The target is a TubC N-terminal docking domain-containing protein from Planctomycetia.

Target sequence: MTARELLDELDRLRVRIVVEGGNTILRPEKGSNVAARMKQLEPDLARHRSELLELAGSDRWDQGWAVRRMAAADAAVAASGVPGTDPEVQAAVEQVLACHAERDRGGLEEWCQVIEQVVRDPKRRRRP

Starting nanobody, numbered sequentially along the chain: EVQLVESGGGLVQAGGSLRLSCVASGIVLSDFIMAWYRQPPGNERDWVATIFGRIPVVADSVKGRFTVSRDNAKNTLYLQMNSLEPEDTATYYCWDFVDEIWGQGTLVTVSS

Modelled complex:
Amino acid sequence: MTARELLDELDRLRVRIVVEGGNTILRPEKGSNVAARMKQLEPDLARHRSELLELAGSDRWDQGWAVRRMAAADAAVAASGVPGTDPEVQAAVEQVLACHAERDRGGLEEWCQVIEQVVRDPKRRRRP
Amino acid sequence: EVQLVESGGGLVQAGGSLRLSCVASGIVLSDFIMAWYRQPPGNERDWVATIFGRIPVVADSVKGRFTVSRDNAKNTLYLQMNSLEPEDTATYYCWDFVDEIWGQGTLVTVSS
Repeated sequence: MTARELLDELDRLRVRIVVEGGNTILRPEKGSNVAARMKQLEPDLARHRSELLELAGSDRWDQGWAVRRMAAADAAVAASGVPGTDPEVQAAVEQVLACHAERDRGGLEEWCQVIEQVVRDPKRRRRP
Repeated sequence: EVQLVESGGGLVQAGGSLRLSCVASGIVLSDFIMAWYRQPPGNERDWVATIFGRIPVVADSVKGRFTVSRDNAKNTLYLQMNSLEPEDTATYYCWDFVDEIWGQGTLVTVSS
């Protein structure tokens, strides 16, 4: 099996890849019955360990996470009193959308943080 | 099952206006992020506008002419298109970020 095929199989089995103390641990969902299948996969898992970690980190897009992360940034704008039409808010939102289109998890996180930083700037908040 | 149905397209003269609608079924539009895209004849699908929660964002090419909005009570996303130009001729699609689905599209033709 290729590393990509292994990653897809682990996802189908609901098995997470966890790094603890420099070790890679495969953590099945509690109550799942995957032990026999995992034993069959062991030779391929050992062969592709490093590549699986890279693919799991870079290539598995979590749309649910992306939507929740963007919702948090929107909520911060709403709570701040800074209007959504603020030019820096607009620019950062455009970057978040571009990162989403490119499936760039790291970029999406960074630009959502920029939105949150922009609206915490005292010079941009509405004054009483 | 989530479905998106666009409407409001048609033939309009340059300088005219149209309002597109996208009716969603199977979801509540208060759920966040939706977009308009367009595909000109023989070209790739281009982004037009997004409503990012409460934040409307439009592409530079349509800024000042197009407005995106939604009516959560009607589960409807709108695209108000003013000062239409022949270059705006395209099939317009709505997109839902949550379920990652497209509508069927509505054709807008702008004649000179």

Every structure and every change in binding described here is computed, not measured.

## Design 1: T50A

T50A, in CDR2, leaves predicted binding essentially unchanged. The binder's Thr50 rests against target Leu97, which the shorter alanine hardly reaches, so that contact appears to contribute little here. The starting nanobody remains the parent sequence, on which the next substitution is made.

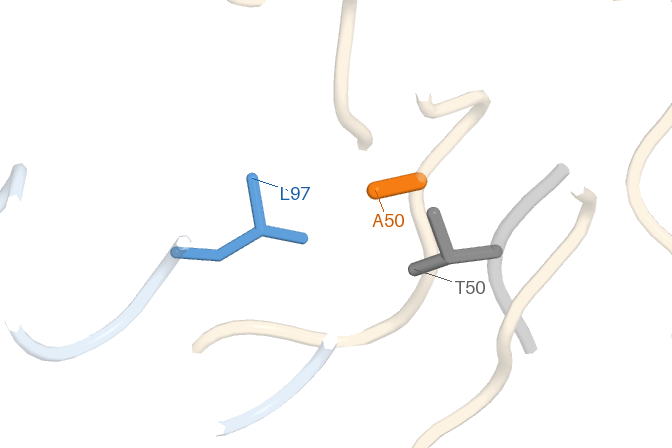
T50A is shown with the old side chain in gray, the new one in orange and target Leu97 in blue. These views use one predicted model apiece and draw its polar contacts as dashes; some don't hold up in repeat predictions, and the text doesn't count them.

## Design 2: F52H

With F52H in CDR2, the nanobody is predicted to bind far more weakly. Its Phe52 lies against target Met70, Asp74, Val93, Val96 and Leu97, a mostly hydrophobic helical surface. The smaller, more polar histidine probably suits this patch poorly, although the variant cannot be placed reliably enough to read its contacts.

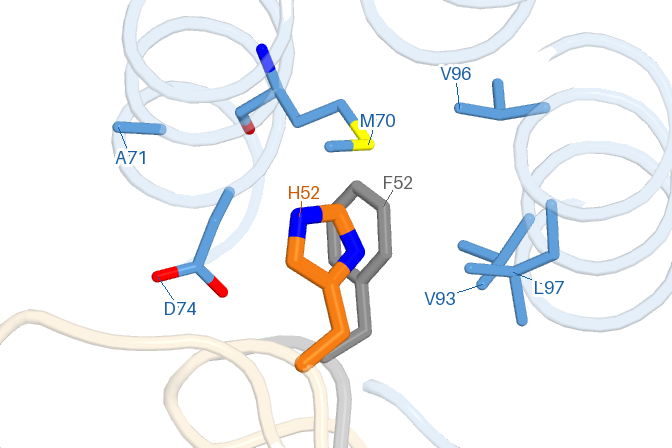
F52H is overlaid on the parent's pose among target Met70, Ala71, Asp74, Val93, Val96 and Leu97.

## Design 3: F97L

Predicted affinity is higher with F97L, in CDR3. Leucine keeps phenylalanine's backbone hydrogen bond to target Gln63 and its contacts with Met70 and His100, but gives up target Leu97. The binder's neighboring Val98 gains a backbone hydrogen bond to Gln63, while its Arg54 leaves target Ala78. A smaller hydrophobic side chain may let the loop settle better against the helix. This design becomes the parent sequence.

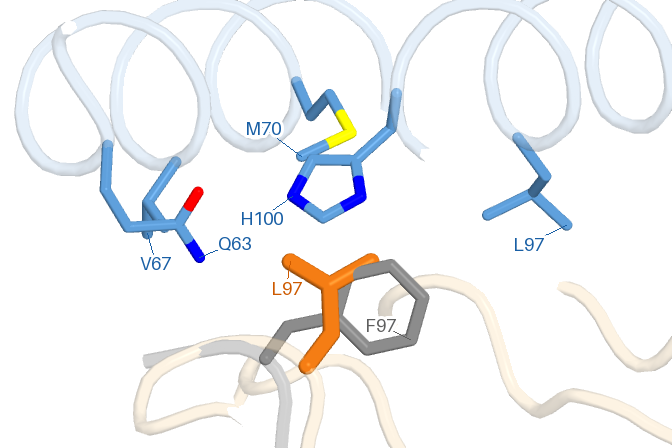
F97L is shown with target Gln63, Val67, Met70, Leu97 and His100.

## Design 4: G53T

Computed binding goes down sharply with G53T, in CDR2. Glycine only grazes target Asp74, whereas threonine presses against it and forms a hydrogen bond. However, the binder's Phe52 loses target Leu97. The added side chain may distort the loop, at a cost that the new hydrogen bond does not repay.

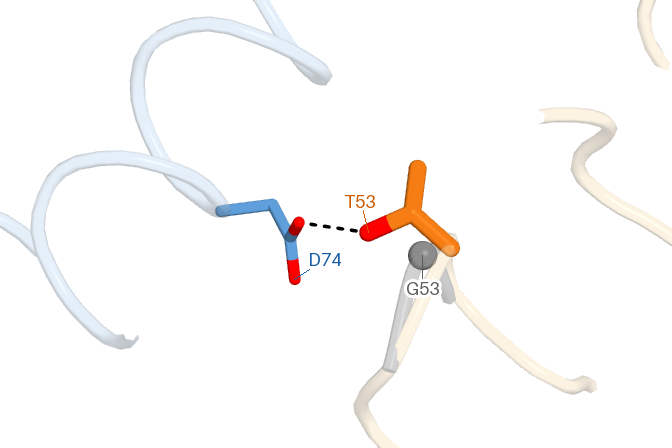
G53T is shown beside target Asp74.

## Design 5: R54L

The CDR2 substitution R54L reduces predicted binding. In the parent sequence, Arg54 makes a backbone hydrogen bond to target Asp74, while leucine loses this bond and keeps only marginal contact. Removing a positive charge beside the aspartate may also hurt, since the two form a salt bridge in the starting model.

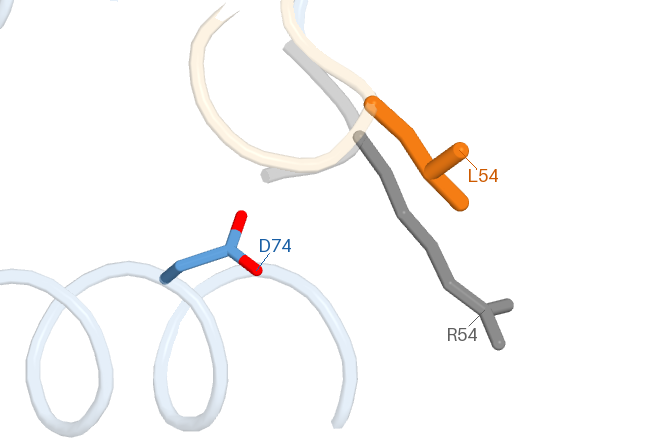
R54L appears next to target Asp74.

## Design 6: V57G

The design carrying V57G, in CDR2, is predicted to bind much worse. Valine contacts target Gln90 and Val93, whereas glycine merely brushes Gln90. Lost packing and a more flexible backbone are likely causes. New contacts from binder Arg54 to target Ala78 and from binder Trp95 to target His100 do not compensate.

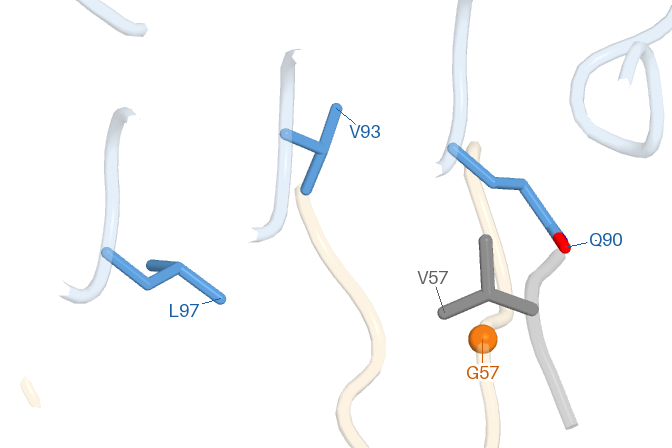
V57G is shown with target Gln90, Val93 and Leu97.

## Design 7: V98A

Predicted affinity stays about level with V98A, in CDR3. Valine touches target Val67 and makes a backbone hydrogen bond to Gln63, while alanine scarcely meets either. These interactions seem to add little on balance, and the parent sequence keeps Val98.

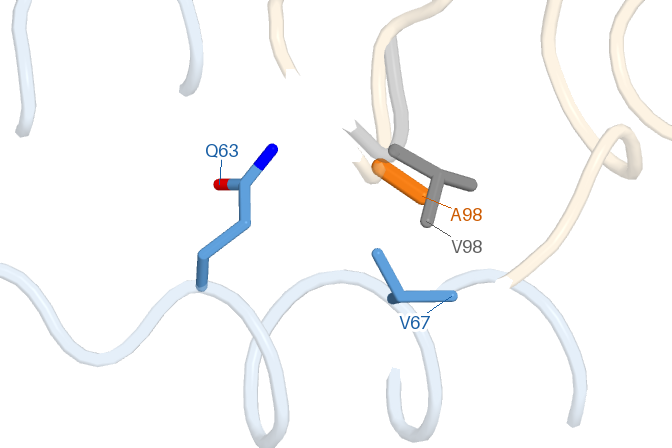
V98A is shown beside target Gln63 and Val67.

## Design 8: G53L

G53L, in CDR2, lowers predicted affinity. Leucine lies against target Ala71 and Asp74, where glycine has almost no contact. Binder Arg54 also gains packing against Asp74, but binder Leu97 loses target Met70. Both replacements for Gly53 add contacts yet do worse, suggesting that the loop favors glycine's backbone freedom. Size alone is not the explanation, since leucine costs less than the smaller, beta-branched threonine.

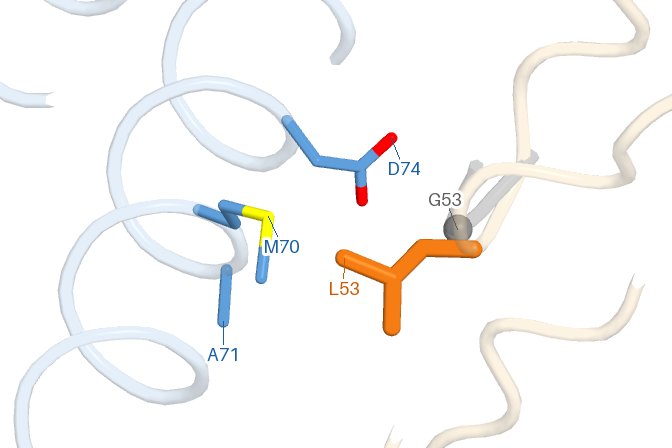
G53L appears with target Met70, Ala71 and Asp74.

## Design 9: E100L

E100L, in CDR3, makes no clear difference to computed binding. Glutamate's salt bridge to target Arg103 gives way to a leucine contact with target Gln63, and binder Leu97 loses target Met70. Salt bridges can be worth little because both charges must shed water to pair, which may explain the even trade. The substitution is not kept.

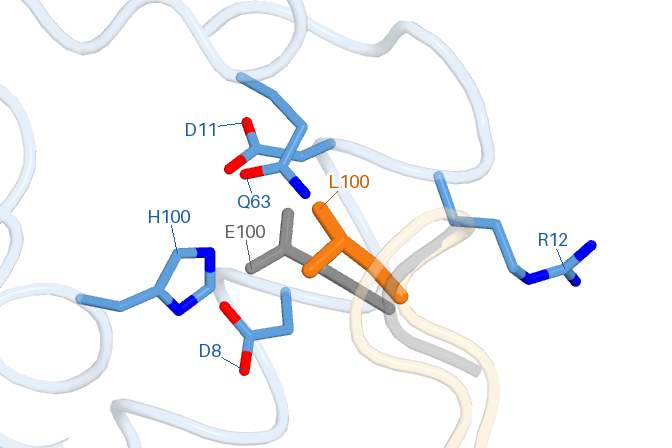
E100L is shown with the old binder overlaid on the new pose, near target Asp8, Asp11, Arg12, Gln63 and His100.

## Design 10: V98I

With V98I in CDR3, the nanobody is predicted to bind more tightly. Isoleucine retains valine's contact with target Val67, lies against Gln63 and also reaches His100. Elsewhere, binder Ile33 gains target Leu97, and binder Arg54 regains target Ala78.

There are losses too. The backbone hydrogen bonds from binder positions 97 and 98 to Gln63 disappear, binder Phe52 leaves target Asp74, and binder Val57 leaves target Val93. Since alanine and valine perform alike at position 98, the gain plausibly comes from isoleucine's longer reach. This design, carrying F97L and V98I, becomes the parent sequence.

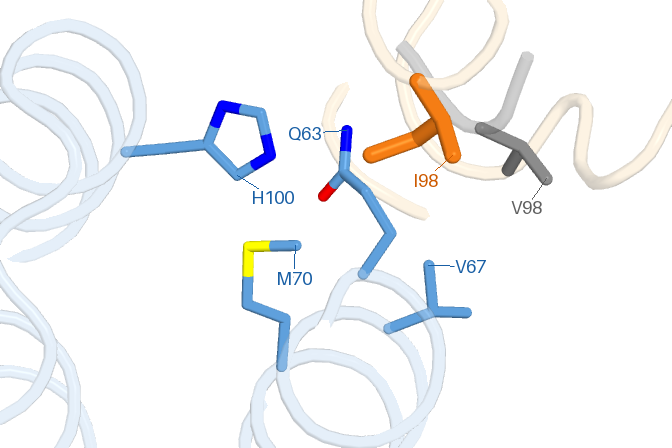
V98I is shown with target Gln63, Val67, Met70 and His100.

## Design 11: L29S

Predicted binding is reduced by L29S, in CDR1. Neither residue contacts the target consistently, but the binder's nearby Phe32 loses the contacts it makes in the parent with target Met70, Ala71 and Asp74. Leu29 may therefore work indirectly, supporting the loop shape that presents Phe32.

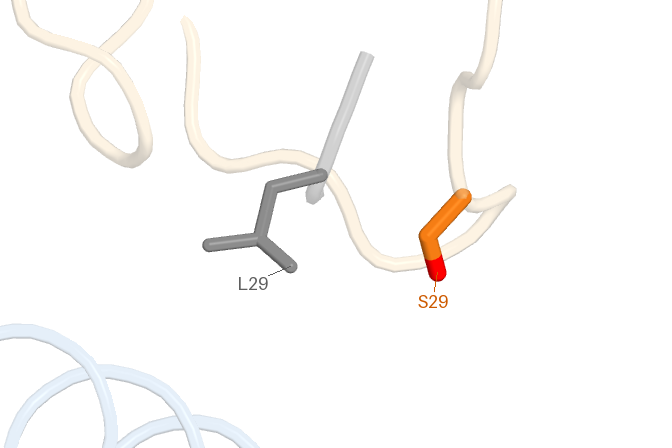
L29S is shown with the old binder overlaid on the new pose and no target residue close enough to draw.

## Design 12: R54Y

R54Y, in CDR2, gives a much lower predicted affinity. In this parent, Arg54 forms a salt bridge with target Asp74 and lies along Asp74 and Ala78. Tyrosine keeps only the backbone hydrogen bond to Asp74. Binder Ile33 also loses target Leu97, and binder Ile98 loses target His100. Together with R54L, this suggests a preference for a long, positively charged side chain beside the aspartate.

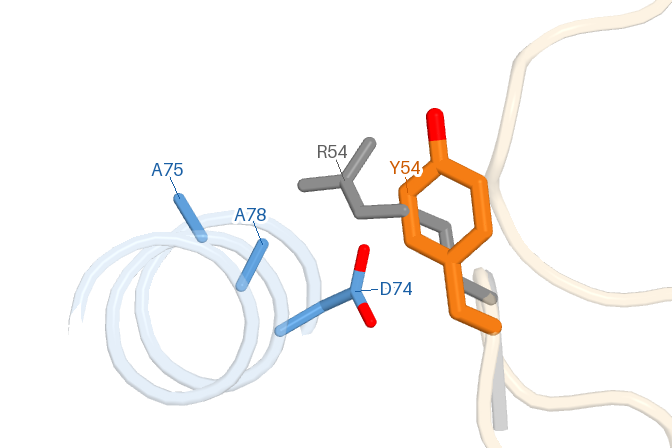
R54Y appears with target Asp74, Ala75 and Ala78.

## Design 13: I55F

Computed binding falls steeply with I55F, in CDR2. Isoleucine nestles among target Val77, Gly84, Val89 and Val93. Phenylalanine is also hydrophobic, but its rigid ring may be too bulky for this space. The variant's placement is too uncertain to confirm that.

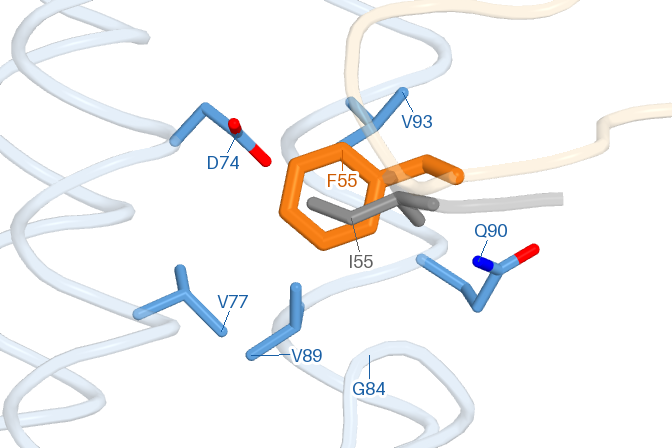
I55F is shown among target Asp74, Val77, Gly84, Val89, Gln90 and Val93.

## Design 14: F32R

After F32R, in CDR1, the nanobody is predicted to bind far worse. Phenylalanine covers target Met70, Ala71 and Asp74, whereas arginine finds no stable partner, even with that aspartate available. Binder Ile33 and Ile98 again lose target Leu97 and His100, respectively, and gains such as framework Trp47 meeting target Glu94 do not offset the losses. This stretch of helix seems to favor a flat, nonpolar partner at binder position 32.

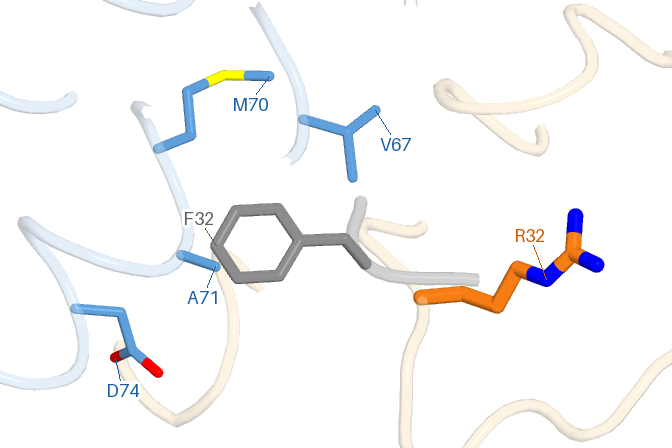
F32R is shown with target Val67, Met70, Ala71 and Asp74.

## Design 15: T50S

T50S, in CDR2, greatly reduces predicted binding. Threonine in this parent only skims target Leu97, as does serine, while binder Phe52 regains target Asp74 and binder Val57 regains target Val93. The contacts do not explain the drop. Nor does simple loss of bulk, since alanine is tolerated here, albeit in the starting sequence.

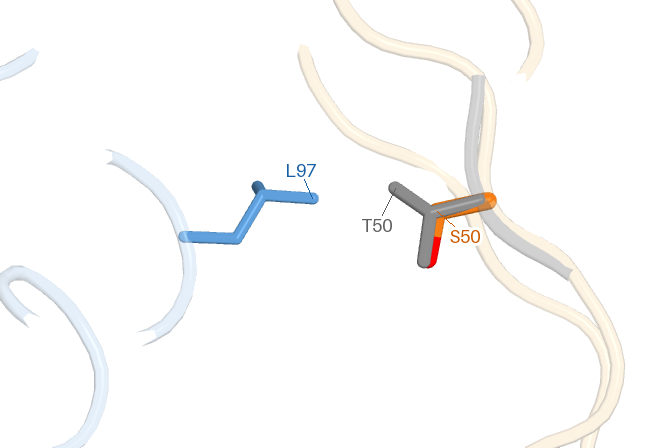
T50S is shown near target Leu97, with the old binder overlaid on the new pose.

## Design 16: P56E

Predicted affinity is far lower with P56E, in CDR2. The backbone hydrogen bond to target Gln90 survives, but other contacts shift as they do with F32R, including the loss of binder Ile33 from target Leu97 and of binder Ile98 from target His100. Proline restricts the backbone and may hold CDR2 in a shape that glutamate does not maintain.

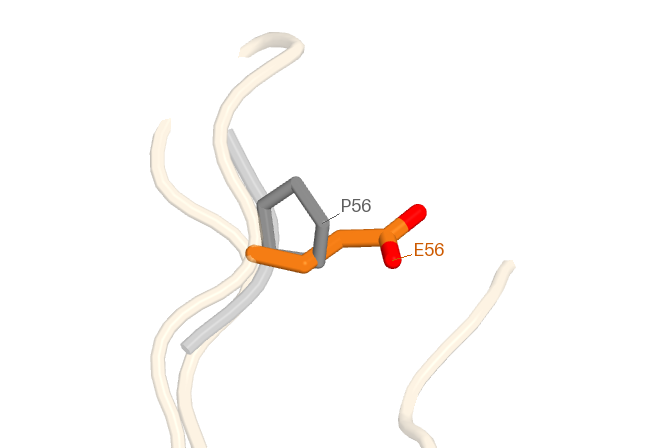
P56E is shown with no target residue near enough to draw.

## Design 17: L29F

The nanobody with L29F, in CDR1, is predicted to bind much more weakly. Neither side chain has a lasting target contact. Although some contacts return elsewhere, binder Phe32, Ile33 and Ile98 lose target Asp74, Leu97 and His100, respectively. With both serine and phenylalanine doing worse, leucine's size and shape probably suit the loop's internal packing.

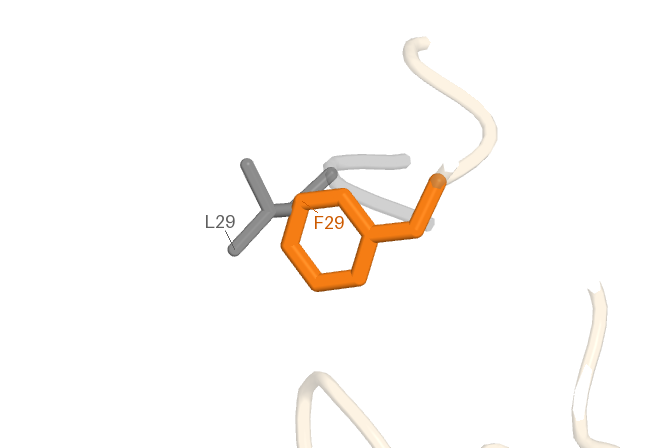
L29F is shown with the old binder overlaid on the new pose and no target residue within drawing range.

## What the predictions favor

The best design carries F97L and V98I. It is predicted to bind far more tightly than the starting nanobody, with moderate confidence in the modelled interface.

Final sequence: EVQLVESGGGLVQAGGSLRLSCVASGIVLSDFIMAWYRQPPGNERDWVATIFGRIPVVADSVKGRFTVSRDNAKNTLYLQMNSLEPEDTATYYCWDLIDEIWGQGTLVTVSS

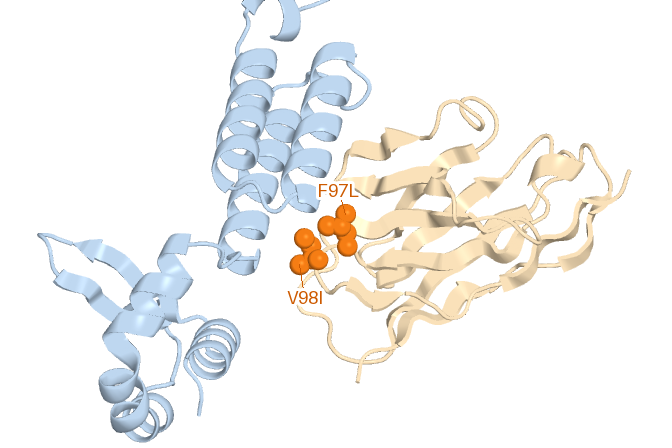
The final complex shows the target in pale blue, the binder in pale orange and the F97L and V98I side chains as orange spheres.

The predictions favor a mainly hydrophobic binder surface fitted to the target's helices. In CDR1, aromatic Phe32 covers target Met70, Ala71 and Asp74, while Ile33 meets target Met70 and Leu97. In CDR2, Phe52 supplies a nonpolar ring for target Met70, Val93, Val96 and Leu97, and aliphatic Ile55 fits among target Val77, Val89 and Val93. CDR3 does best with leucine at 97, against target His100, and isoleucine at 98, spanning target Gln63, Val67 and His100.

Of the binder's charges, Arg54 is worth keeping beside target Asp74, whereas the pairing of Glu100 with target Arg103 appears replaceable. The predictions also favor retaining binder Leu29, Gly53 and Pro56, probably for loop shape, along with Thr50 and Val57. They disfavor polar replacements for the binder's Phe32 and Phe52, a ring at 55, serine at 50, glycine at 57, and adding a side chain at 53 even when it creates new contacts.